# An antibody Fv against a YmaF family protein

The starting design was an antibody Fv modelled against a YmaF family protein from Sporomusaceae, with both chains resting on a surface of strands and loops. All structures and binding effects described here were predicted by computation, and none was measured.

Target sequence: MFMKEEDRKGPVMDERDTCRELVHVHIYQTITQVADGHNHSILGVSAPARMTNGTHVHCLKGRTSFVEGHWHAYDVYTGPAVSMGDGTHIHYYNGTTSEVEDHEHDFSGATNVAPDIIRAQVKNNLPREDEE

Starting design: VH: EVQLQQSGPELVQPGASVKISCKTSGYTFTDDDMHWVKQSHGKSLEWIGGIDPDDGETSYKQSFKDKATLTVDKSSSTAYMELNSLTSEDSAVYYCATNNLKYWGQGTLVTVSA VL: DILLTQSPAILSVSPGERVSFSCRASQSVYPFLHWFQQRINGSPRLLIEYASKSVSGIPSRFSGSGSGTDFTLTINSVESEDIADYYCQQGFSLKQTFGSGTKLEIK

Backbone model:
């Protein structure tokens, strides 16, 4: 007598391709460098991946925090994906805000992790030092 | 084995155009961007631009936007670069390269007659 | 655009010596800095990727170090076949850039 395994293959058993392409984003947070005696906070959610050069990047676009009576705009691409070795990755970024009131701010950082996409996993080949 | 085979040397007159081919084999053509690089005699390497073979999207160094046109032919796994309005400053060796610049063609010498 | 400054323009060493090549970026490229060798009449050849990662088929005497803005390529014991030009290249930005190169000569 065997236990009936219910059909555990939901929509994947359908011949229909109902899976959306995996669309992922990253949360990012940093503070700008000091300029004109102050800095700003940056917090946002990236655009979806832009596939390039066997990997991908994301657009980071938004407004800084309101400080000293103003905010700045930013609009930059990240660098390529950096594998964390566990099926997730991050992106580093450098940028300069828009000029407002005769100054601008540099900023940099790393995004939070997001899961690898299948095609990006093939292209993310950082060494695996964590396998002792 | 990945191979990038470029078309042969070109000797051209000022004001002409030239189209360089880069035929690929040994990998899936649409998996990686194709890059083009200029090297004038005795000088450094200069990135011209790149093309995504899957959708034809291009990016160019600003100084090459009006000089170079990148295209691909998926059916022959071949990338092309056309250089227009040639001057003596365009005399150089031109390389194609893929897989984040790991694999390079042999180079194509373009000489624009003085 | 990210400027890569290589120094010196020419290195002249004796066989068996240790030699180091410097590359400085105008902004952080994190580990996305790669090193290339170009022998006379040859195409560029990737030596080191991601600042310090070995490339298959490249002799172990080649190594790379650095991160951010300051990067070094080292040949721990120079051989006559190492006579070439050496370039750094950054892949952080969508728009790639190369350094001006360093020529290695053997005394």
């Amino acid at each position: 007598m065997f236990m009936k395994e219910e059909d555990r293959k939901g929509p994947v058993m359908d011949e229909r391709d109902t899976c959306r392409e995996l669309v992922h984003v990253h949360i990012y947070q940093t503070i700008t460098q000091v300029a004109d005696g102050h800095n700003h906070s940056i917090l946002g959610v990236s655009a979806p991946a832009r596939m390039t050069n066997g990997t991908h990047v994301h657009c980071l676009k938004g407004r800084t925090s309101f400080v000293e009576g103003h905010w700045h705009a930013y609009d930059v691409y990240t660098g390529p994906a950096v594998s964390m070795g566990d099926g997730t990755h991050i992106h580093y970024y450098n940028g300069t805000t828009s000029e407002v009131e005769d100054h601008e701010h540099d900023f940099s950082g790393a995004t939070n992790v997001a899961p690898d996409i299948i095609r990006a996993q093939v292209k993310n080949n950082l060494p695996r030092e964590d396998e002792e | 084995e990945v191979q990038l085979q470029q078309s042969g040397p070109e000797l051209v007159q000022p004001g002409a155009s030239v189209k360089i081919s880069c035929k690929t084999s040994g990998y899936t053509f649409t998996d990686d961007d194709m890059h083009w690089v200029k090297q004038s005699h005795g000088k450094s390497l200069e990135w011209i631009g790149g093309i995504d073979p899957d959708d034809g999207e291009t990016s160019y160094k600003q100084s090459f936007k009006d000089k170079a046109t990148l295209t691909v032919d998926k059916s022959s796994s071949t990338a092309y670069m056309e250089l227009n309005s040639l001057t003596s400053e365009d005399s150089a060796v031109y390389y194609c390269a893929t897989n984040n610049l790991k694999y390079w063609g042999q180079g194509t010498l373009v000489t624009v007659s003085a | 655009d990210i400027l890569l400054t290589q120094s010196p323009a020419i290195l002249s060493v004796s066989p068996g010596e240790r030699v180091s090549f410097s590359c400085r970026a105008s902004q952080s490229v994190y580990p996305f800095l790669h090193w290339f060798q170009q022998r006379i009449n040859g195409s560029p050849r990737l030596l080191i990727e991601y600042a310090s990662k070995s490339v298959s088929g490249i002799p172990s005497r080649f190594s790379g170090s650095g991160s951010g803005t300051d990067f070094t390529l080292t040949i721990n014991s120079v051989e006559s076949e190492d006579i070439a030009d050496y370039y750094c290249q950054q892949g952080f930005s969508l728009k790639q850039t190369f350094g001006s190169g360093t020529k290695l000569e053997i005394k």

Binder residues carry H: for the heavy chain or L: for the light chain, and target residues have no prefix. Numbering is sequential along each chain.

On the heavy side, H:D33 hydrogen-bonded to T52 and the N53 backbone, H:H35 hydrogen-bonded to N53, and H:E57 formed a salt bridge with R50. On the light side, L:Q27, L:S28, L:Y30 and L:F92 gathered around the target strand from Y92 to N94. L:F32 lay against P80 and V82, and L:L94 against T52, V57 and Y77.

## The light-chain loops and CDR-H3

The first change, L:P31->F, was expected to help. Proline at this CDR-L1 position had made no lasting contact, whereas phenylalanine packed against V82 and P127. Covering these nonpolar side chains probably outweighed the loss of the hydrogen bond from L:Q27 to N94. This candidate became the parent, the design on which further changes were made.

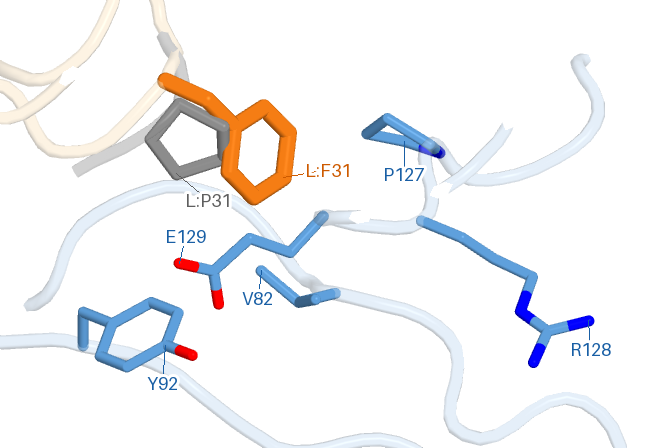
L:P31->F is shown near V82 and P127, with the old side chain gray, the new one orange and target residues blue. Here and below, any dashes link polar atoms that lie close in one sampled model; the discussion ignores those that don't recur across predictions.

H:N100->Y/L:K53->H was expected to hurt badly. In the parent, H:N100 of CDR-H3 had packed against and hydrogen-bonded to N53, while L:K53 of CDR-L2 only grazed E131. The candidate could not be placed reliably on the target. Tyrosine may have been too bulky beside N53, but neither change was tested alone.

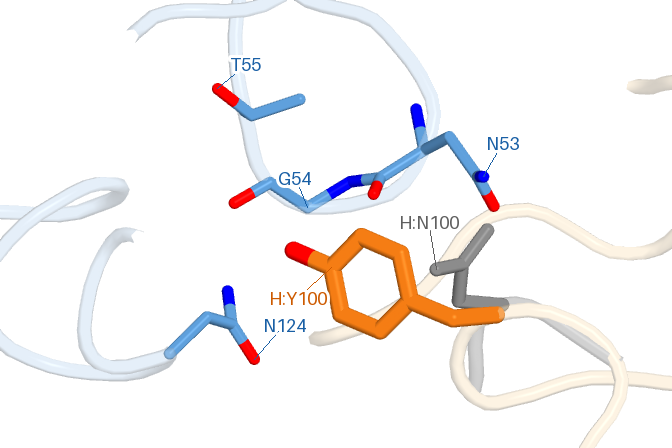
H:N100->Y is overlaid on the parent's pose near N53 and G54.

The CDR-L1 pair L:S28->D/L:F31->Y was expected to hurt, and the parent was kept. Position L:28 still bonded to N94 through its backbone. The new tyrosine held V82 but not P127, perhaps because its hydroxyl suited that nonpolar spot poorly. L:Y30 also lost its contacts with N94, and H:N100 stopped packing against N53.

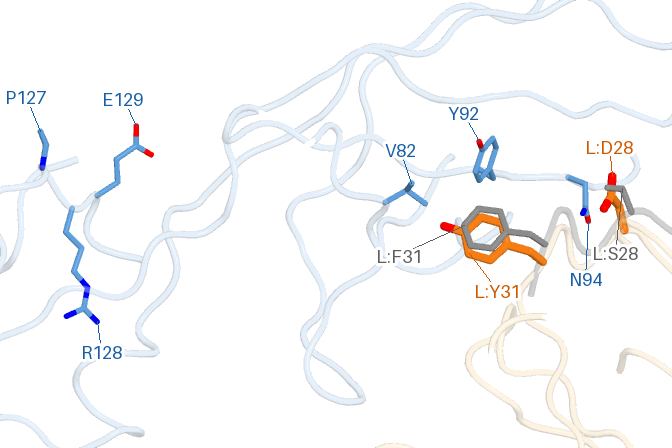
L:S28->D/L:F31->Y is shown with V82, N94 and P127.

With L:S54->L/L:G91->N, the changes were expected to hurt severely. L:S54 in CDR-L2 had no regular contact, and L:G91 in CDR-L3 merely brushed P80, yet no dependable pose emerged. Those contacts did not explain the result, though replacing glycine can crowd or strain a loop.

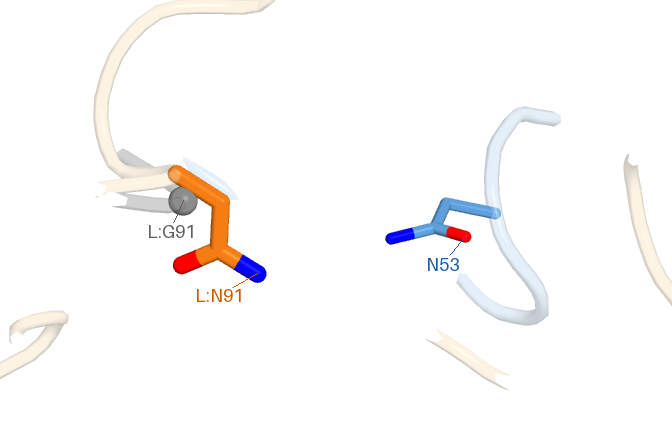
L:G91->N is superimposed on the parent's pose beside N53.

## CDR-H2 and the strand around R50

H:D54->R/H:N99->V was expected to help, and both changes were carried forward. Arginine in CDR-H2 lightly touched E21 and M51, where aspartate had made no stable contact. Neither residue at H:99 in CDR-H3 engaged the target. Elsewhere, H:D32 gained a hydrogen bond to the G54 backbone and H:E57 packed against R50, while H:D33 and H:N100 lost hydrogen bonds to N53 and L:L94 left V57. This mixed exchange offered no clear cause for the gain.

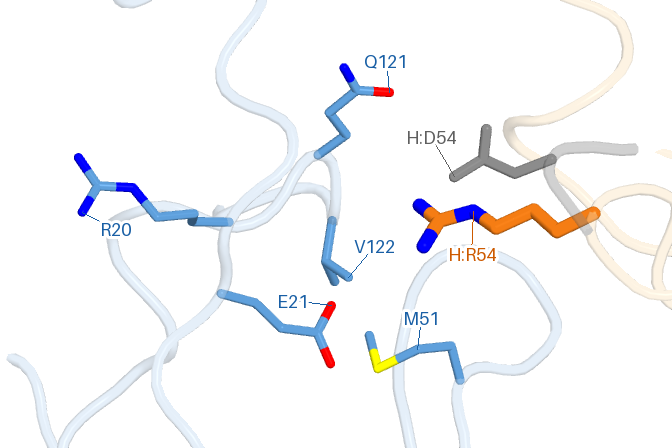
H:D54->R is shown near E21 and M51.

The CDR-H2 changes H:D52->N/H:S59->R were expected to help as well, giving a new parent. Aspartate had only skimmed M51, but asparagine hydrogen-bonded to its backbone, and H:D33 regained its bond to the N53 backbone. An amide can donate a hydrogen bond, which a charged carboxylate cannot. At H:59, previously out of contact, arginine put a positive charge close to R50. That would ordinarily be unfavorable, so the pair's gain did not show that each change was useful.

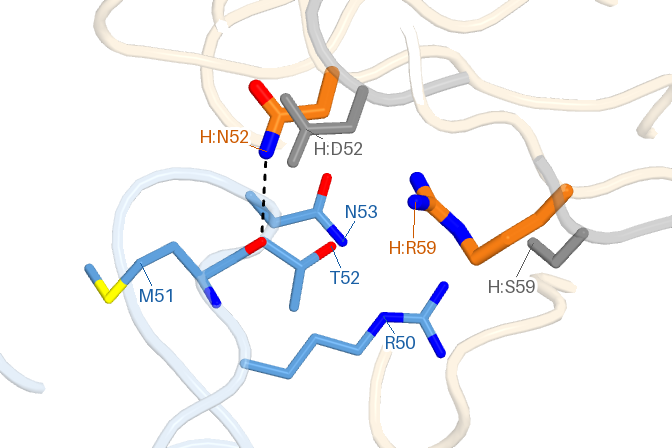
H:D52->N/H:S59->R is shown beside R50, M51 and N53.

## Contacts across both chains

L:Y30->I/L:L94->N was expected to hurt greatly. L:Y30 had packed against Y92 and N94 and hydrogen-bonded to N94 and the Y93 backbone, while L:L94 had rested on T52 and Y77. The candidate had no trustworthy pose. Isoleucine lacks tyrosine's ring and hydroxyl, and asparagine is much more polar than leucine, so either change could have been responsible.

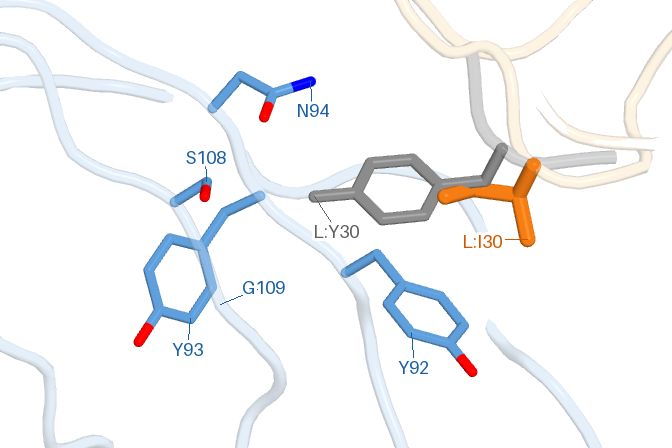
L:Y30->I is shown with Y92, Y93 and N94.

Little difference was expected from H:R54->D/H:E57->D, so the parent stayed. Neither residue at H:54 held a steady contact. The shorter acid at H:57 kept the salt bridge to R50 but lost its packing there, and L:L94 regained V57. Charge therefore seemed to matter more than length at H:57.

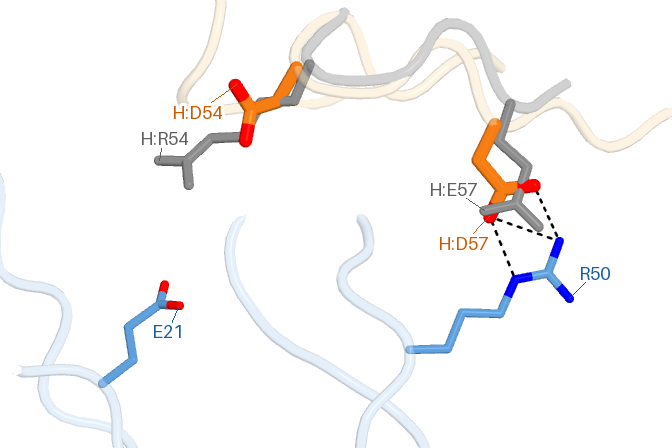
H:R54->D/H:E57->D is shown with E21 and R50.

Together, H:H35->N/L:F32->E were expected to hurt substantially. Asparagine in CDR-H1 preserved histidine's hydrogen bond to N53. Glutamate in CDR-L1 still met P80 but no longer V82, the pose shifted, and neighboring L:F31 lost V82, P127 and R128. A charge on this nonpolar patch was the likelier culprit, although it was not isolated.

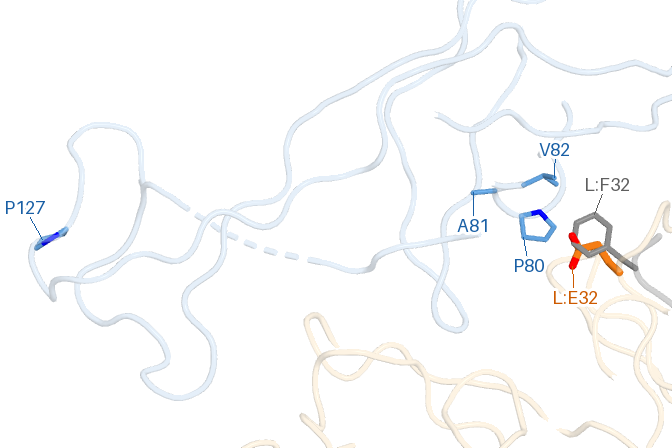
L:F32->E is shown against P80 and V82.

## CDR-L1, CDR-H1 and their surroundings

L:S28->Y/L:F31->E was expected to hurt by a wide margin. In this parent, L:F31 lay across V82, P127, R128 and E129, whereas glutamate scarcely reached V82. Tyrosine at L:28 traded the backbone hydrogen bond to N94 for a glancing touch. The Fv moved, gaining packing from H:N52 on R50 and H:N100 on N53, but losing contacts from H:D33 to N53 and L:Q27 to N94. An acid was probably a poor substitute for the broad ring, especially near E129.

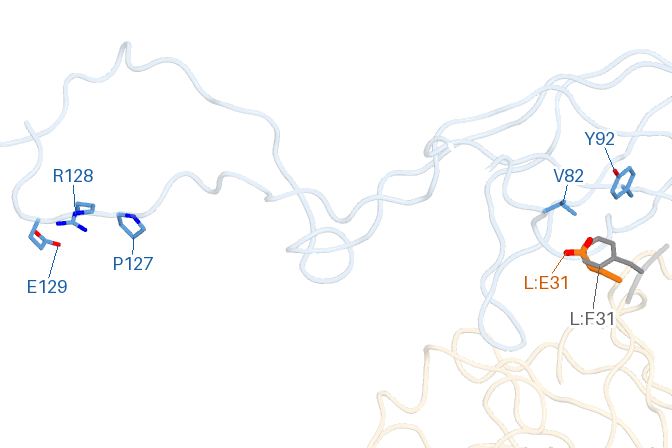
L:F31->E is shown near V82, P127, R128 and E129.

In CDR-H1, H:D32->Q/H:D33->Q was expected to hurt severely. H:D32 had only brushed N53 and G54, but H:D33 had packed against and hydrogen-bonded to both T52 and N53. No reliable placement was found for the candidate. Glutamine is longer and uncharged, and may have been unable to reproduce the close fit at H:33.

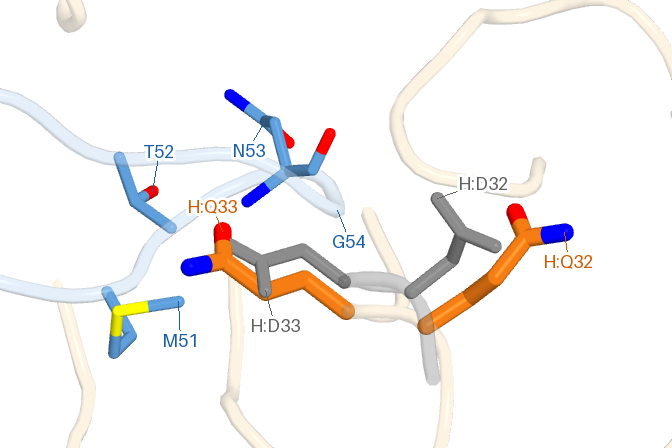
H:D32->Q/H:D33->Q is laid onto the parent's pose near T52, N53 and G54.

The single change L:F31->L was expected to hurt. Leucine made only faint contact with V82 and gave up the ring's packing from P127 through E129, while H:D33 lost its bond to the N53 backbone. Hydrophobicity alone was apparently insufficient here, and phenylalanine's reach and flat face seemed to matter.

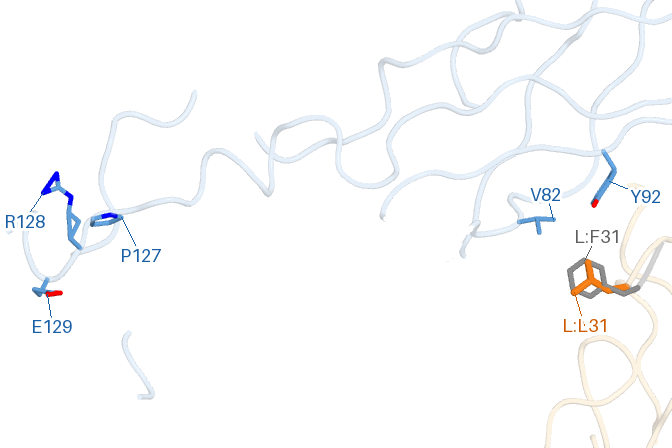
L:F31->L is shown with V82 and the loop from P127 to E129.

H:R54->S was expected neither to help nor to hurt, and it was not kept. Neither arginine nor serine made a lasting contact. Along with the earlier return to aspartate, this suggested a tolerant position. It also hinted that H:N99->V contributed to the earlier gain, though that change was never tried alone.

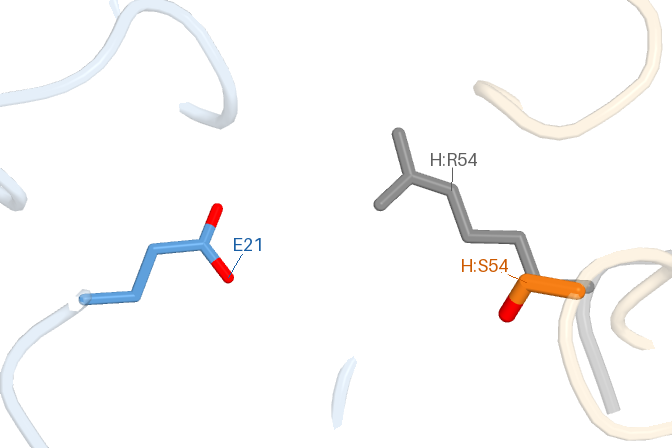
H:R54->S is shown near E21.

## CDR-L2, CDR-L3 and the overall pose

The combination H:D32->N/L:K53->L was expected to hurt considerably. Asparagine lost the light touch on N53 and G54, and leucine lost the hydrogen bond that L:K53 made to the R128 backbone in this parent. As the pose changed, L:F31 came off P127 and R128, and L:Q27 lost its bond to N94. The lysine may have helped hold that target loop against the phenylalanine.

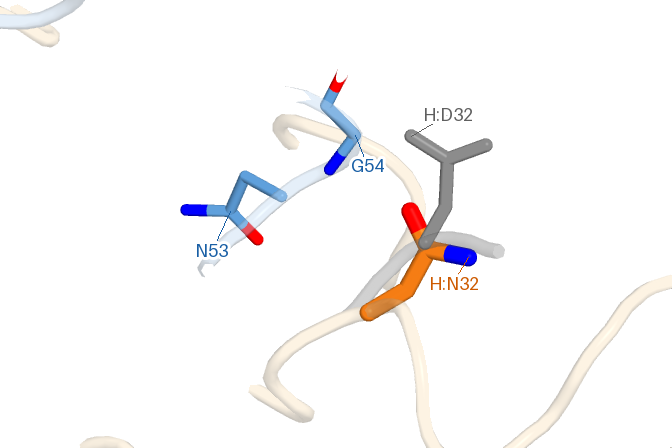
H:D32->N is shown beside N53 and G54.

L:Y30->L/L:F92->Y was expected to hurt a great deal. Leucine kept the packing on Y92 but lost the contacts with Y93 and N94. In CDR-L3, L:F92 had covered G79 and Y92 through N94, whereas tyrosine packed against G79 and P80 and hydrogen-bonded to N94. The Fv shifted, so that H:D32 engaged N53 and H:D55 paired with R50, while H:D33 lost N53 and H:N52 lost its bond to M51. The new polar contacts apparently could not compensate for the disturbed fit.

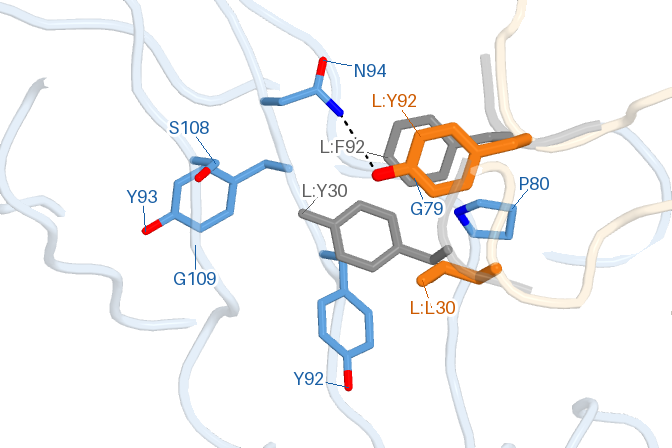
L:Y30->L/L:F92->Y is shown with G79, P80 and the strand from Y92 to N94.

## The whole interface

The best design carried L:P31->F/H:D54->R/H:N99->V/H:D52->N/H:S59->R. It was predicted to bind far better than the starting design, with a confidently modelled interface.

Final design: VH: EVQLQQSGPELVQPGASVKISCKTSGYTFTDDDMHWVKQSHGKSLEWIGGINPRDGETRYKQSFKDKATLTVDKSSSTAYMELNSLTSEDSAVYYCATVNLKYWGQGTLVTVSA VL: DILLTQSPAILSVSPGERVSFSCRASQSVYFFLHWFQQRINGSPRLLIEYASKSVSGIPSRFSGSGSGTDFTLTINSVESEDIADYYCQQGFSLKQTFGSGTKLEIK

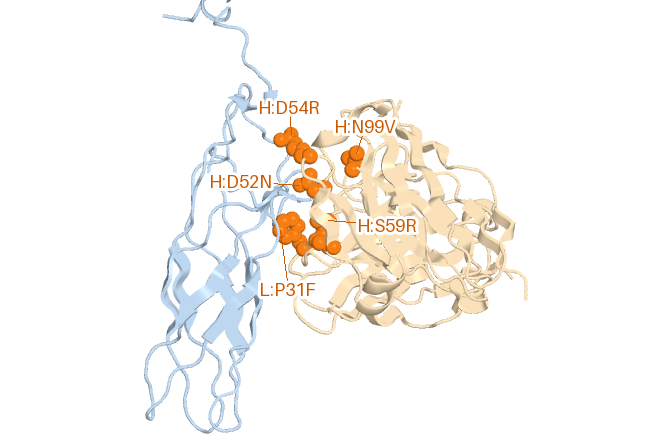
The final complex is shown with the target pale blue, the binder pale orange and side chains that differ from the start as orange spheres.

On the light chain, the predictions favored an aromatic surface: L:F31 and L:F32 over the patch formed by P80, V82 and P127, and L:Y30 and L:F92 along Y92 to N94. The evidence was clearest at L:31, where phenylalanine outperformed both proline and leucine in single changes. Paired changes also supported keeping nonpolar L:L94 against T52 and Y77, and L:K53 as a hydrogen-bond donor to the R128 backbone.

On the heavy chain, they favored polar partners for R50 through N53: a short acid at H:33, hydrogen-bonding side chains at H:35 and H:52, and an acid of either length at H:57. Position H:54 appeared free to vary.

The predictions argued against acids at L:31 or L:32, aliphatic replacements for the CDR-L1 rings, added hydroxyls at L:31 or L:92, and larger residues at H:33, H:100 or L:91. Most of these warnings came from paired changes, so the blame on any one position remained an inference.